The starting design is a minibinder of 81 residues, set against a GNAT family acetyltransferase from Halobacteria.

Target sequence: MTDLLESSSLSVRRVEQADAPALATLYRRAYQTAADEGFPSNMVDIEADTVSSWLERDATTILAETEADTPIGTARLLEERDVPYAERLAVDPDWQGQGIGAQLMDQLESIAQEKGYDRVQLSTYTGHPFLLEWYRNRGYERTETREVADRPYDMCSMEKPL

Starting design: RSVLDDLSPEQRAKAEAIIKRLIKDNGVMVYYDKVLSPTILEIEVSESESGEPVPVELDLDAPDPEAQLRAKLRRKGVLKN

Modelled complex:
């Protein structure tokens, strides 16, 4: 996984409610790629109004943009739980393989650490060809596997101490 | 091997139908936990694939198991309506 984007200016910022349509488009595009790889979800049809409601939750959502203000990646830290939960990491398919996911995760983990959290949790597809190892290389360890109803995959929970 | 293998074929089909409708109607994620008795299936339900799962029992012997399940989830804040 090649993670560096050294030659272009990339900014990461907190999202605002007005970003909900752009986030919905980004989620639909990224999750369609996941669905094509065997991991279907309702995110392929997510609507801006639903994303807008998520932005009202106790969570920190960040957005990566190019110099031209093109949204290319997002992730969020859900803080409504006892242990904060990293979720909805999405990178536009045309921009994958350039380190954007790692950069977003670095930012979320820094935010969690700055807020005094002592660990971060997440889930990923158990059968994914590379995501489990990718998170392991970032310091996440597998905690449990759960059988998912009405889906062709199971989910693996993981956790990283900060 | 599935958690649902611990239910009779009749109860399994009933549980699957109820859970499939719940997922279709509400866009939730459902995780199977364990069979607690021949008629009680413990599941976890979350708003989405990354939402916090909430444990709940599906009582297949209730007069209306689907309505009971939905009411429990509403009380736990998983279903808003």

The binder's first strand lies along a target loop, with Val30 and Tyr32 making backbone hydrogen bonds to target Ala149 and Glu147. Between them, binder Tyr31 rests against target Arg146, Val148 and Met155. Farther along, binder Glu44, Glu47 and Glu52 each pair with a target arginine. All structures and effects described here come from prediction, and real binding may differ.

The first step makes Glu44→Ile and Glu47→Phe, replacing a strand residue that forms a salt bridge with target Arg146 and a loop residue that forms one with target Arg57. When these changes are introduced, the predicted complex is much weaker. The binder finds no reliable placement. Trading both charges for hydrophobic groups may cost too much, though either change could be responsible alone.

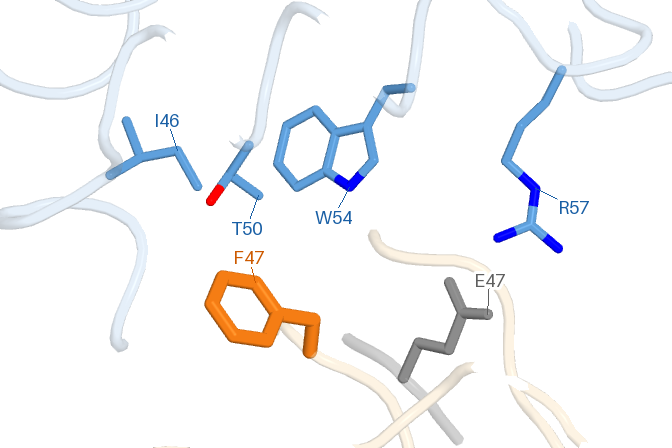
Glu47→Phe near target Trp54 and Arg57, with the old side chain gray, the new one orange and target residues blue. Here and below, any dashes link polar atoms that lie close in one sampled model; the text counts only contacts that most of the models share.

Next come Ile19→Leu, Tyr32→Phe and Glu52→Asp. Helix residue Ile19 grazes target Ala149, Tyr32 lies against target Glu147 and Ala149, and loop residue Glu52 pairs with target Arg81. The variant's predicted affinity is maintained, and the starting design remains the running best. Phe32 keeps the backbone bond and the packing, while Asp52 keeps the salt bridge, suggesting that neither the hydroxyl nor the longer acid is essential.

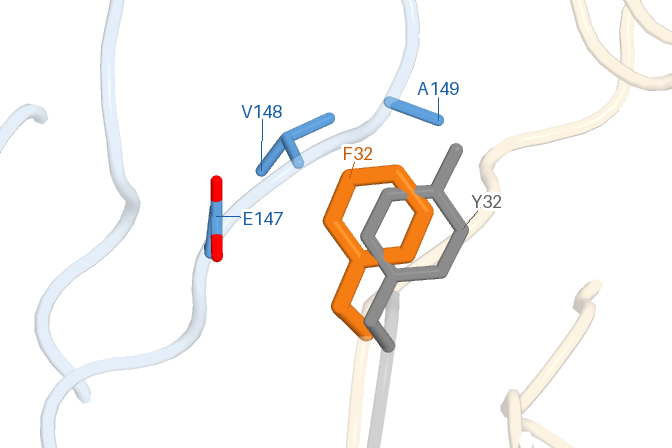
Tyr32→Phe beside target Glu147, Val148 and Ala149.

The third step combines Lys20→Glu, Val30→Ala and Glu49→Asp. Lys20 leans from the first helix onto target Asp150, Val30 touches target Ala149, and loop residue Glu49 brushes target Ser41, Met43 and their neighbors. Bearing these substitutions, the binder is expected to bind less strongly. Its position becomes uncertain, and one plausible cause is repulsion between the new Glu20 and target Asp150.

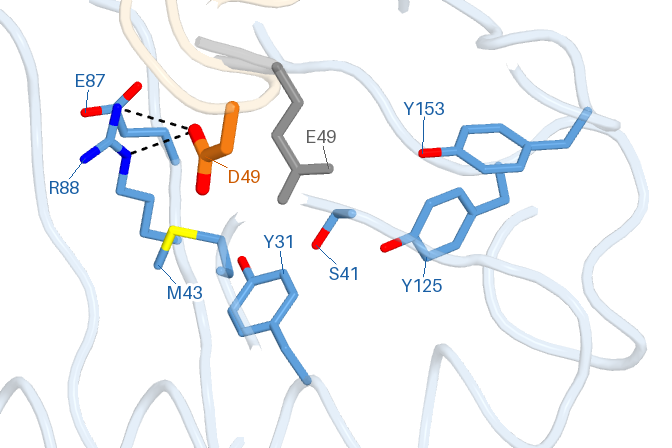
Glu49→Asp among target Ser41, Met43, Arg88 and Tyr153.

Ile19→Met and Glu47→Trp revisit the light touch on target Ala149 and the salt bridge to target Arg57. The model suggests that they leave affinity about where it was, and neither is kept. Met19 now reaches Ala149 properly, and Trp47 lies against target Trp54 and Arg57. An aromatic ring can stack with both, which may offset the lost charge pair.

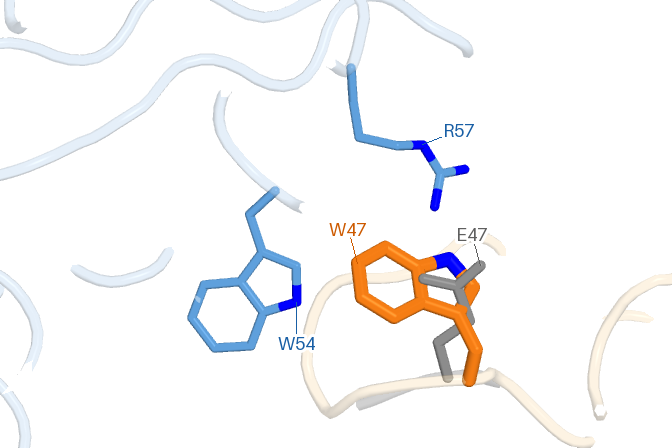
Glu47→Trp with target Trp54 and Arg57.

The fifth step makes Val3→Asp, Lys20→His and Tyr31→Trp. Val3's backbone bonds to target Glu147, Lys20 meets target Asp150, and Tyr31 sits against target Arg146, Val148 and Met155. With these changes, the modelled complex is far weaker. No dependable arrangement emerges. Tryptophan may be too large for the tyrosine's site, and Asp3 would bring negative charge close to Glu147.

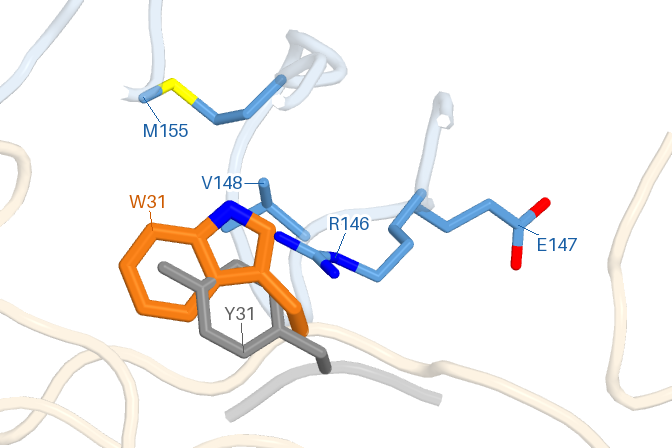
Tyr31→Trp among target Arg146, Val148 and Met155.

Glu47→Arg and Ser50→Tyr alter the same binder loop, where Glu47 pairs with target Arg57 and Ser50 hydrogen-bonds to target Glu87 and Arg88. The variant's computed affinity decreases. Arg47 sits close to the equally positive Arg57, probably turning attraction into repulsion. Tyr50 still touches Glu87 and Arg88, but without the hydrogen bonds.

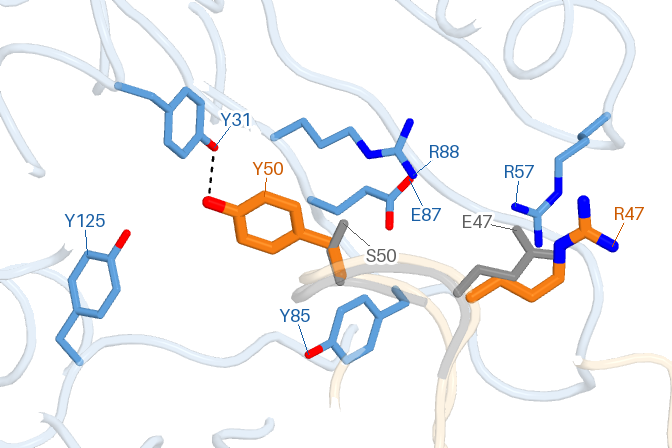
Glu47→Arg and Ser50→Tyr near target Arg57, Glu87 and Arg88.

In the seventh step, Met29→Glu replaces a strand residue that skims target Val148 and Arg151, and Ser50→Thr adds a methyl group beside target Tyr85, Glu87 and Arg88. The binder is predicted to hold the target less strongly, and it cannot be placed with confidence. A branched residue may crowd the loop, or a charge may sit poorly beside Val148.

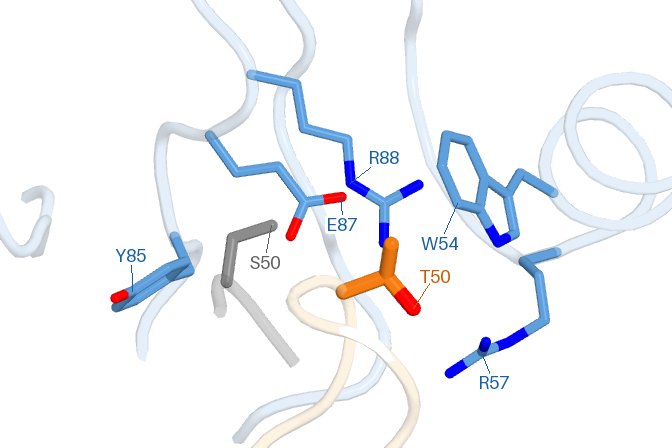
Ser50→Thr, laid onto the earlier design's pose, near target Tyr85, Glu87 and Arg88.

The eighth step pairs Glu49→Asp with Glu52→Tyr. Glu49 makes only glancing contacts, while Glu52 has its salt bridge to target Arg81. The model suggests that affinity is higher than before, and this variant becomes the running best. Tyr52 nestles among target Leu78, Glu80, Arg81 and Tyr85 and hydrogen-bonds to the target backbone at Leu78 and Val83. Asp49 has no lasting contact, so the tyrosine, with its broad ring and hydroxyl, is the likelier contributor, although it is not tested alone.

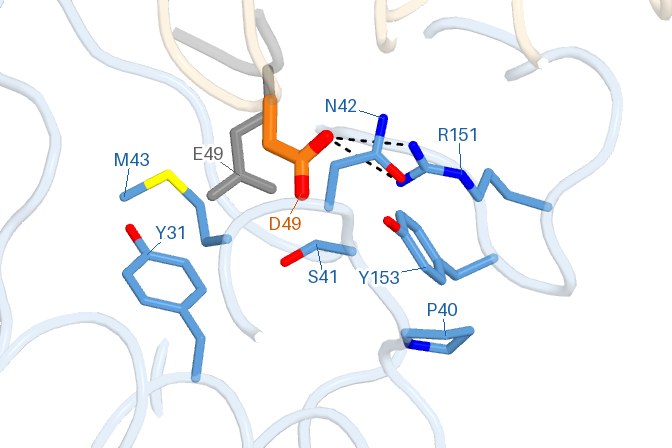
Glu49→Asp near target Ser41, Asn42, Met43 and Arg151.

On this new background come Glu44→Ala and Ser50→Gly. Glu44 still pairs with target Arg146, but Ser50 now only brushes target Glu87 and Arg88. When both are introduced, the predicted complex is tighter, and they join the running best. Neither new residue makes much contact. However, binder Asp49 gains a hydrogen bond to the backbone of target Asn42, while binder Tyr52 lets go of target Glu80. Glycine's flexibility may help the loop settle, and the salt bridge at position 44 appears dispensable.

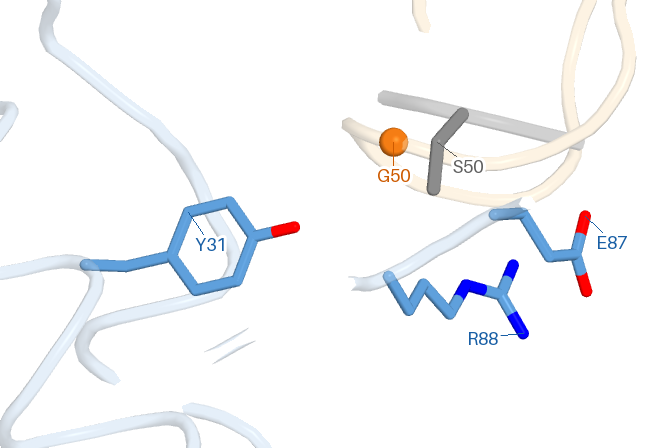
Ser50→Gly near target Tyr31, Glu87 and Arg88.

The tenth step makes Val3→Thr, Glu16→Lys and Pro53→Met. Val3 bonds through its backbone to target Glu147, helix residue Glu16 has no regular partner, and loop residue Pro53 rests on target Tyr85 and Arg146. The variant's expected affinity falls. Thr3 adds a hydrogen bond to Glu147, but Lys16 and Met53 find no steady contact, and binder Tyr52 slips off Tyr85. The loop's lost packing may outweigh the new bond.

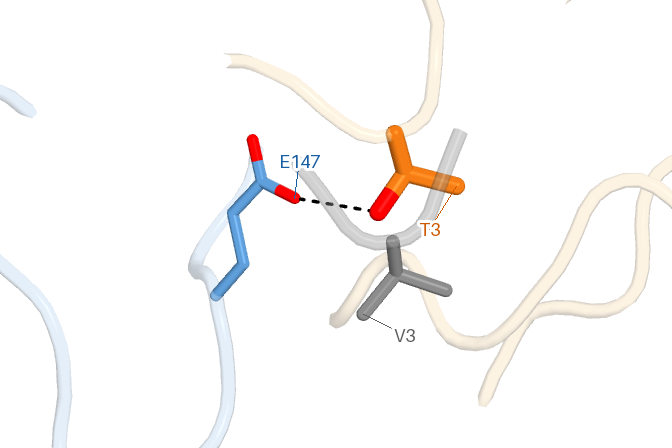
Val3→Thr beside target Glu147.

Val3→Thr and Pro53→Met are then tried without the lysine, at the same contacts with target Glu147, Tyr85 and Arg146. Bearing this pair, the binder is predicted to bind far less strongly than the running best. It has no settled position. The contacts do not explain why omitting Lys16 deepens the loss.

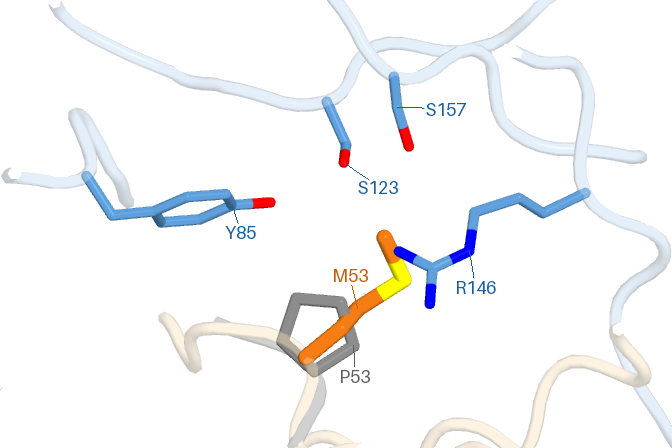
Pro53→Met, laid onto the earlier design's pose, near target Tyr85 and Arg146.

The twelfth step combines Ser2→Tyr, Tyr31→Phe and Val54→Ile. Ser2 hydrogen-bonds to target Glu147, Tyr31 lies against target Arg146, Val148 and Met155, and Val54, in the third strand, grazes target Arg81. The model puts affinity much lower than before and offers no trustworthy complex. Both replacements of binder Tyr31 have now accompanied large losses, hinting that its size and hydroxyl matter, though other changes came along each time.

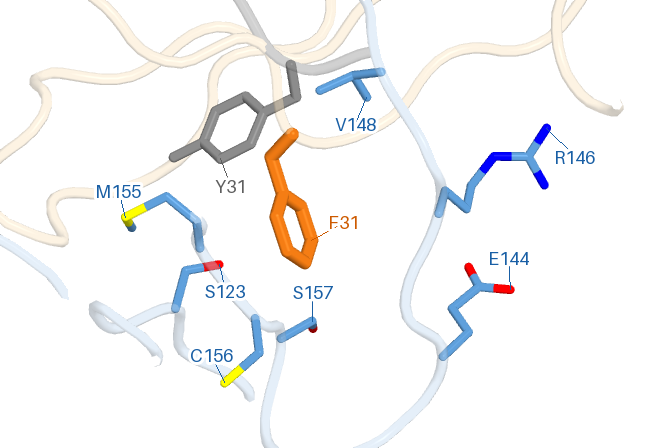
Tyr31→Phe among target Ser123, Arg146, Val148 and Met155.

Next, Pro53→Met, at the contact with target Tyr85 and Arg146, comes with Arg75→Glu, a second-helix position that has no steady target partner. The computed complex is weaker. Neither new side chain engages the target, so the proline's lost packing is a possible cause, as is the charge reversal.

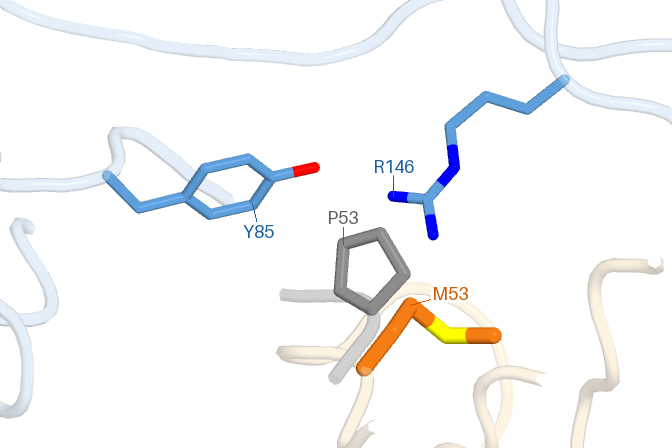
Pro53→Met near target Tyr85 and Arg146.

The fourteenth step makes Gln11→Asn, Met29→Gln and Pro53→Met. Helix residue Gln11 has no stable contact, Met29 now lies against target Val148, Tyr153 and Met155, and Pro53 covers target Tyr85 and Arg146. Predicted affinity is essentially maintained, so the running best stands. Gln29 keeps only Val148, while Met53 reaches Arg146 and Met155, and binder Gly51 gains a backbone bond to Tyr85. Removing one methionine may free Met155 for the other.

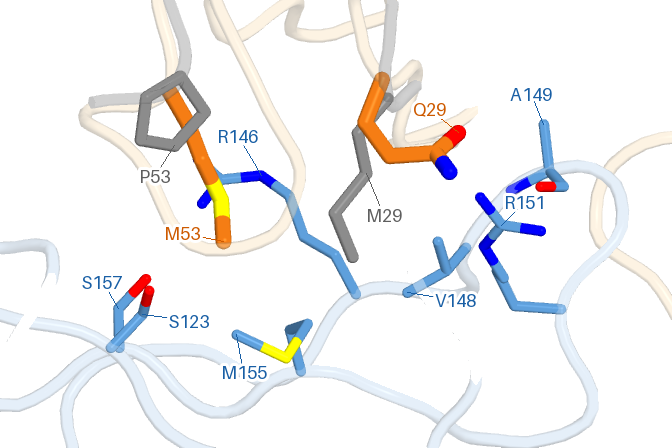
Met29→Gln and Pro53→Met around target Arg146, Val148 and Met155.

Val30→Tyr, Asp33→Asn and Glu47→Pro follow. Val30 contacts target Ala149, strand residue Asp33 forms a salt bridge with target Arg146, and Glu47 forms one with target Arg57. Bearing these substitutions, the binder is expected to bind less strongly. Tyr30 retains just the backbone bond, Asn33 hydrogen-bonds to Arg146, and Pro47 loses touch with the target. Binder Asp49 swings from target Asn42 to Arg57, and binder Ser48 loses its bond to target Arg88, suggesting that proline reshapes the loop unfavorably.

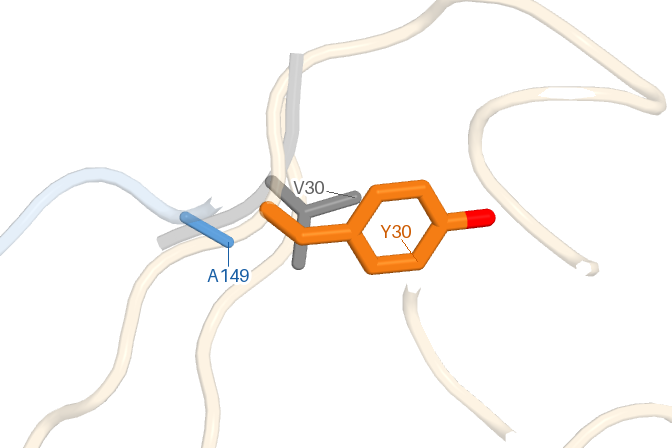
Val30→Tyr beside target Ala149.

The sixteenth step makes Met29→Gln, Asp33→Gly and Pro53→Met. Met29 touches target Val148, Tyr153 and Met155, Asp33 pairs with target Arg146, and Pro53 rests on target Tyr85 and Arg146. The model suggests that affinity is far higher than before, and all three are kept. Gln29 sits on Val148, Met53 on Met155, and Gly33 scarcely reaches Arg146. Binder Glu47 gains a hydrogen bond to target Trp54, and binder Asp49 a backbone bond to target Arg88, while the Val30 packing and the Ser48 bond to Arg88 are lost. Comparison with step fourteen points toward Gly33, perhaps because it lets the binder reseat itself, although that variant also carried Asn11.

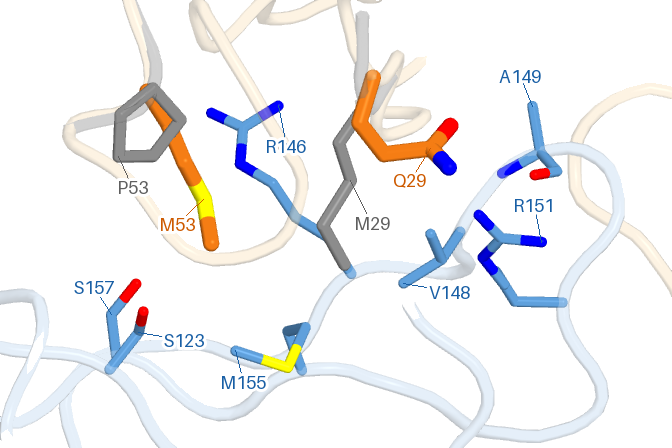
Met29→Gln and Pro53→Met near target Arg146, Val148 and Met155.

This variant is the overall best, predicted to bind far more strongly than the start through a confidently modelled interface. It carries Met29→Gln, Asp33→Gly, Glu44→Ala, Glu49→Asp, Ser50→Gly, Glu52→Tyr and Pro53→Met.

Final design: RSVLDDLSPEQRAKAEAIIKRLIKDNGVQVYYGKVLSPTILEIAVSESDGGYMVPVELDLDAPDPEAQLRAKLRRKGVLKN

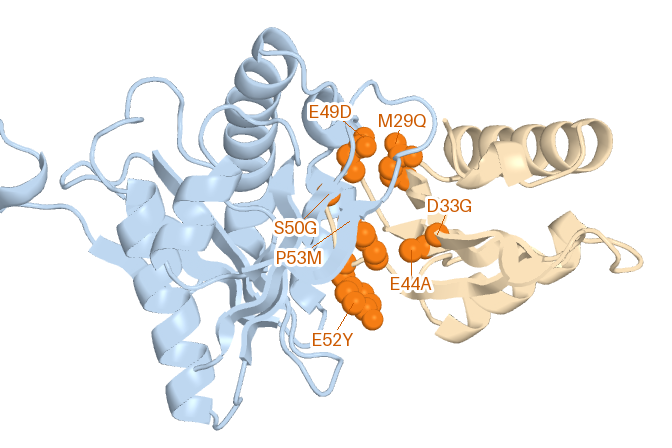
The whole final complex, with the target pale blue, the binder pale orange and side chains that differ from the start as orange spheres.

For this target, the predictions favor a binder strand that pairs its backbone with target Glu147 and Ala149, with tyrosine at binder position 31 and an aromatic ring at 32. Binder Ser2 and Val3 help hold Glu147. In the binder's loop, they favor glutamate at 47 facing target Trp54 and Arg57, aspartate at 49 reaching target Asn42, Arg88 and Arg151, glycine at 50, and tyrosine at 52 against target Leu78, Arg81 and Tyr85. Methionine at 53 finds target Met155 only alongside glutamine at 29, and small residues at 33 and 44 can replace the acids facing target Arg146.

The predictions disfavor arginine or proline at binder position 47, anything larger than serine at 50, replacing Tyr31, and new acids beside target Glu147 or Asp150. Every step changes several residues at once, so these preferences are best supported in the combinations tried.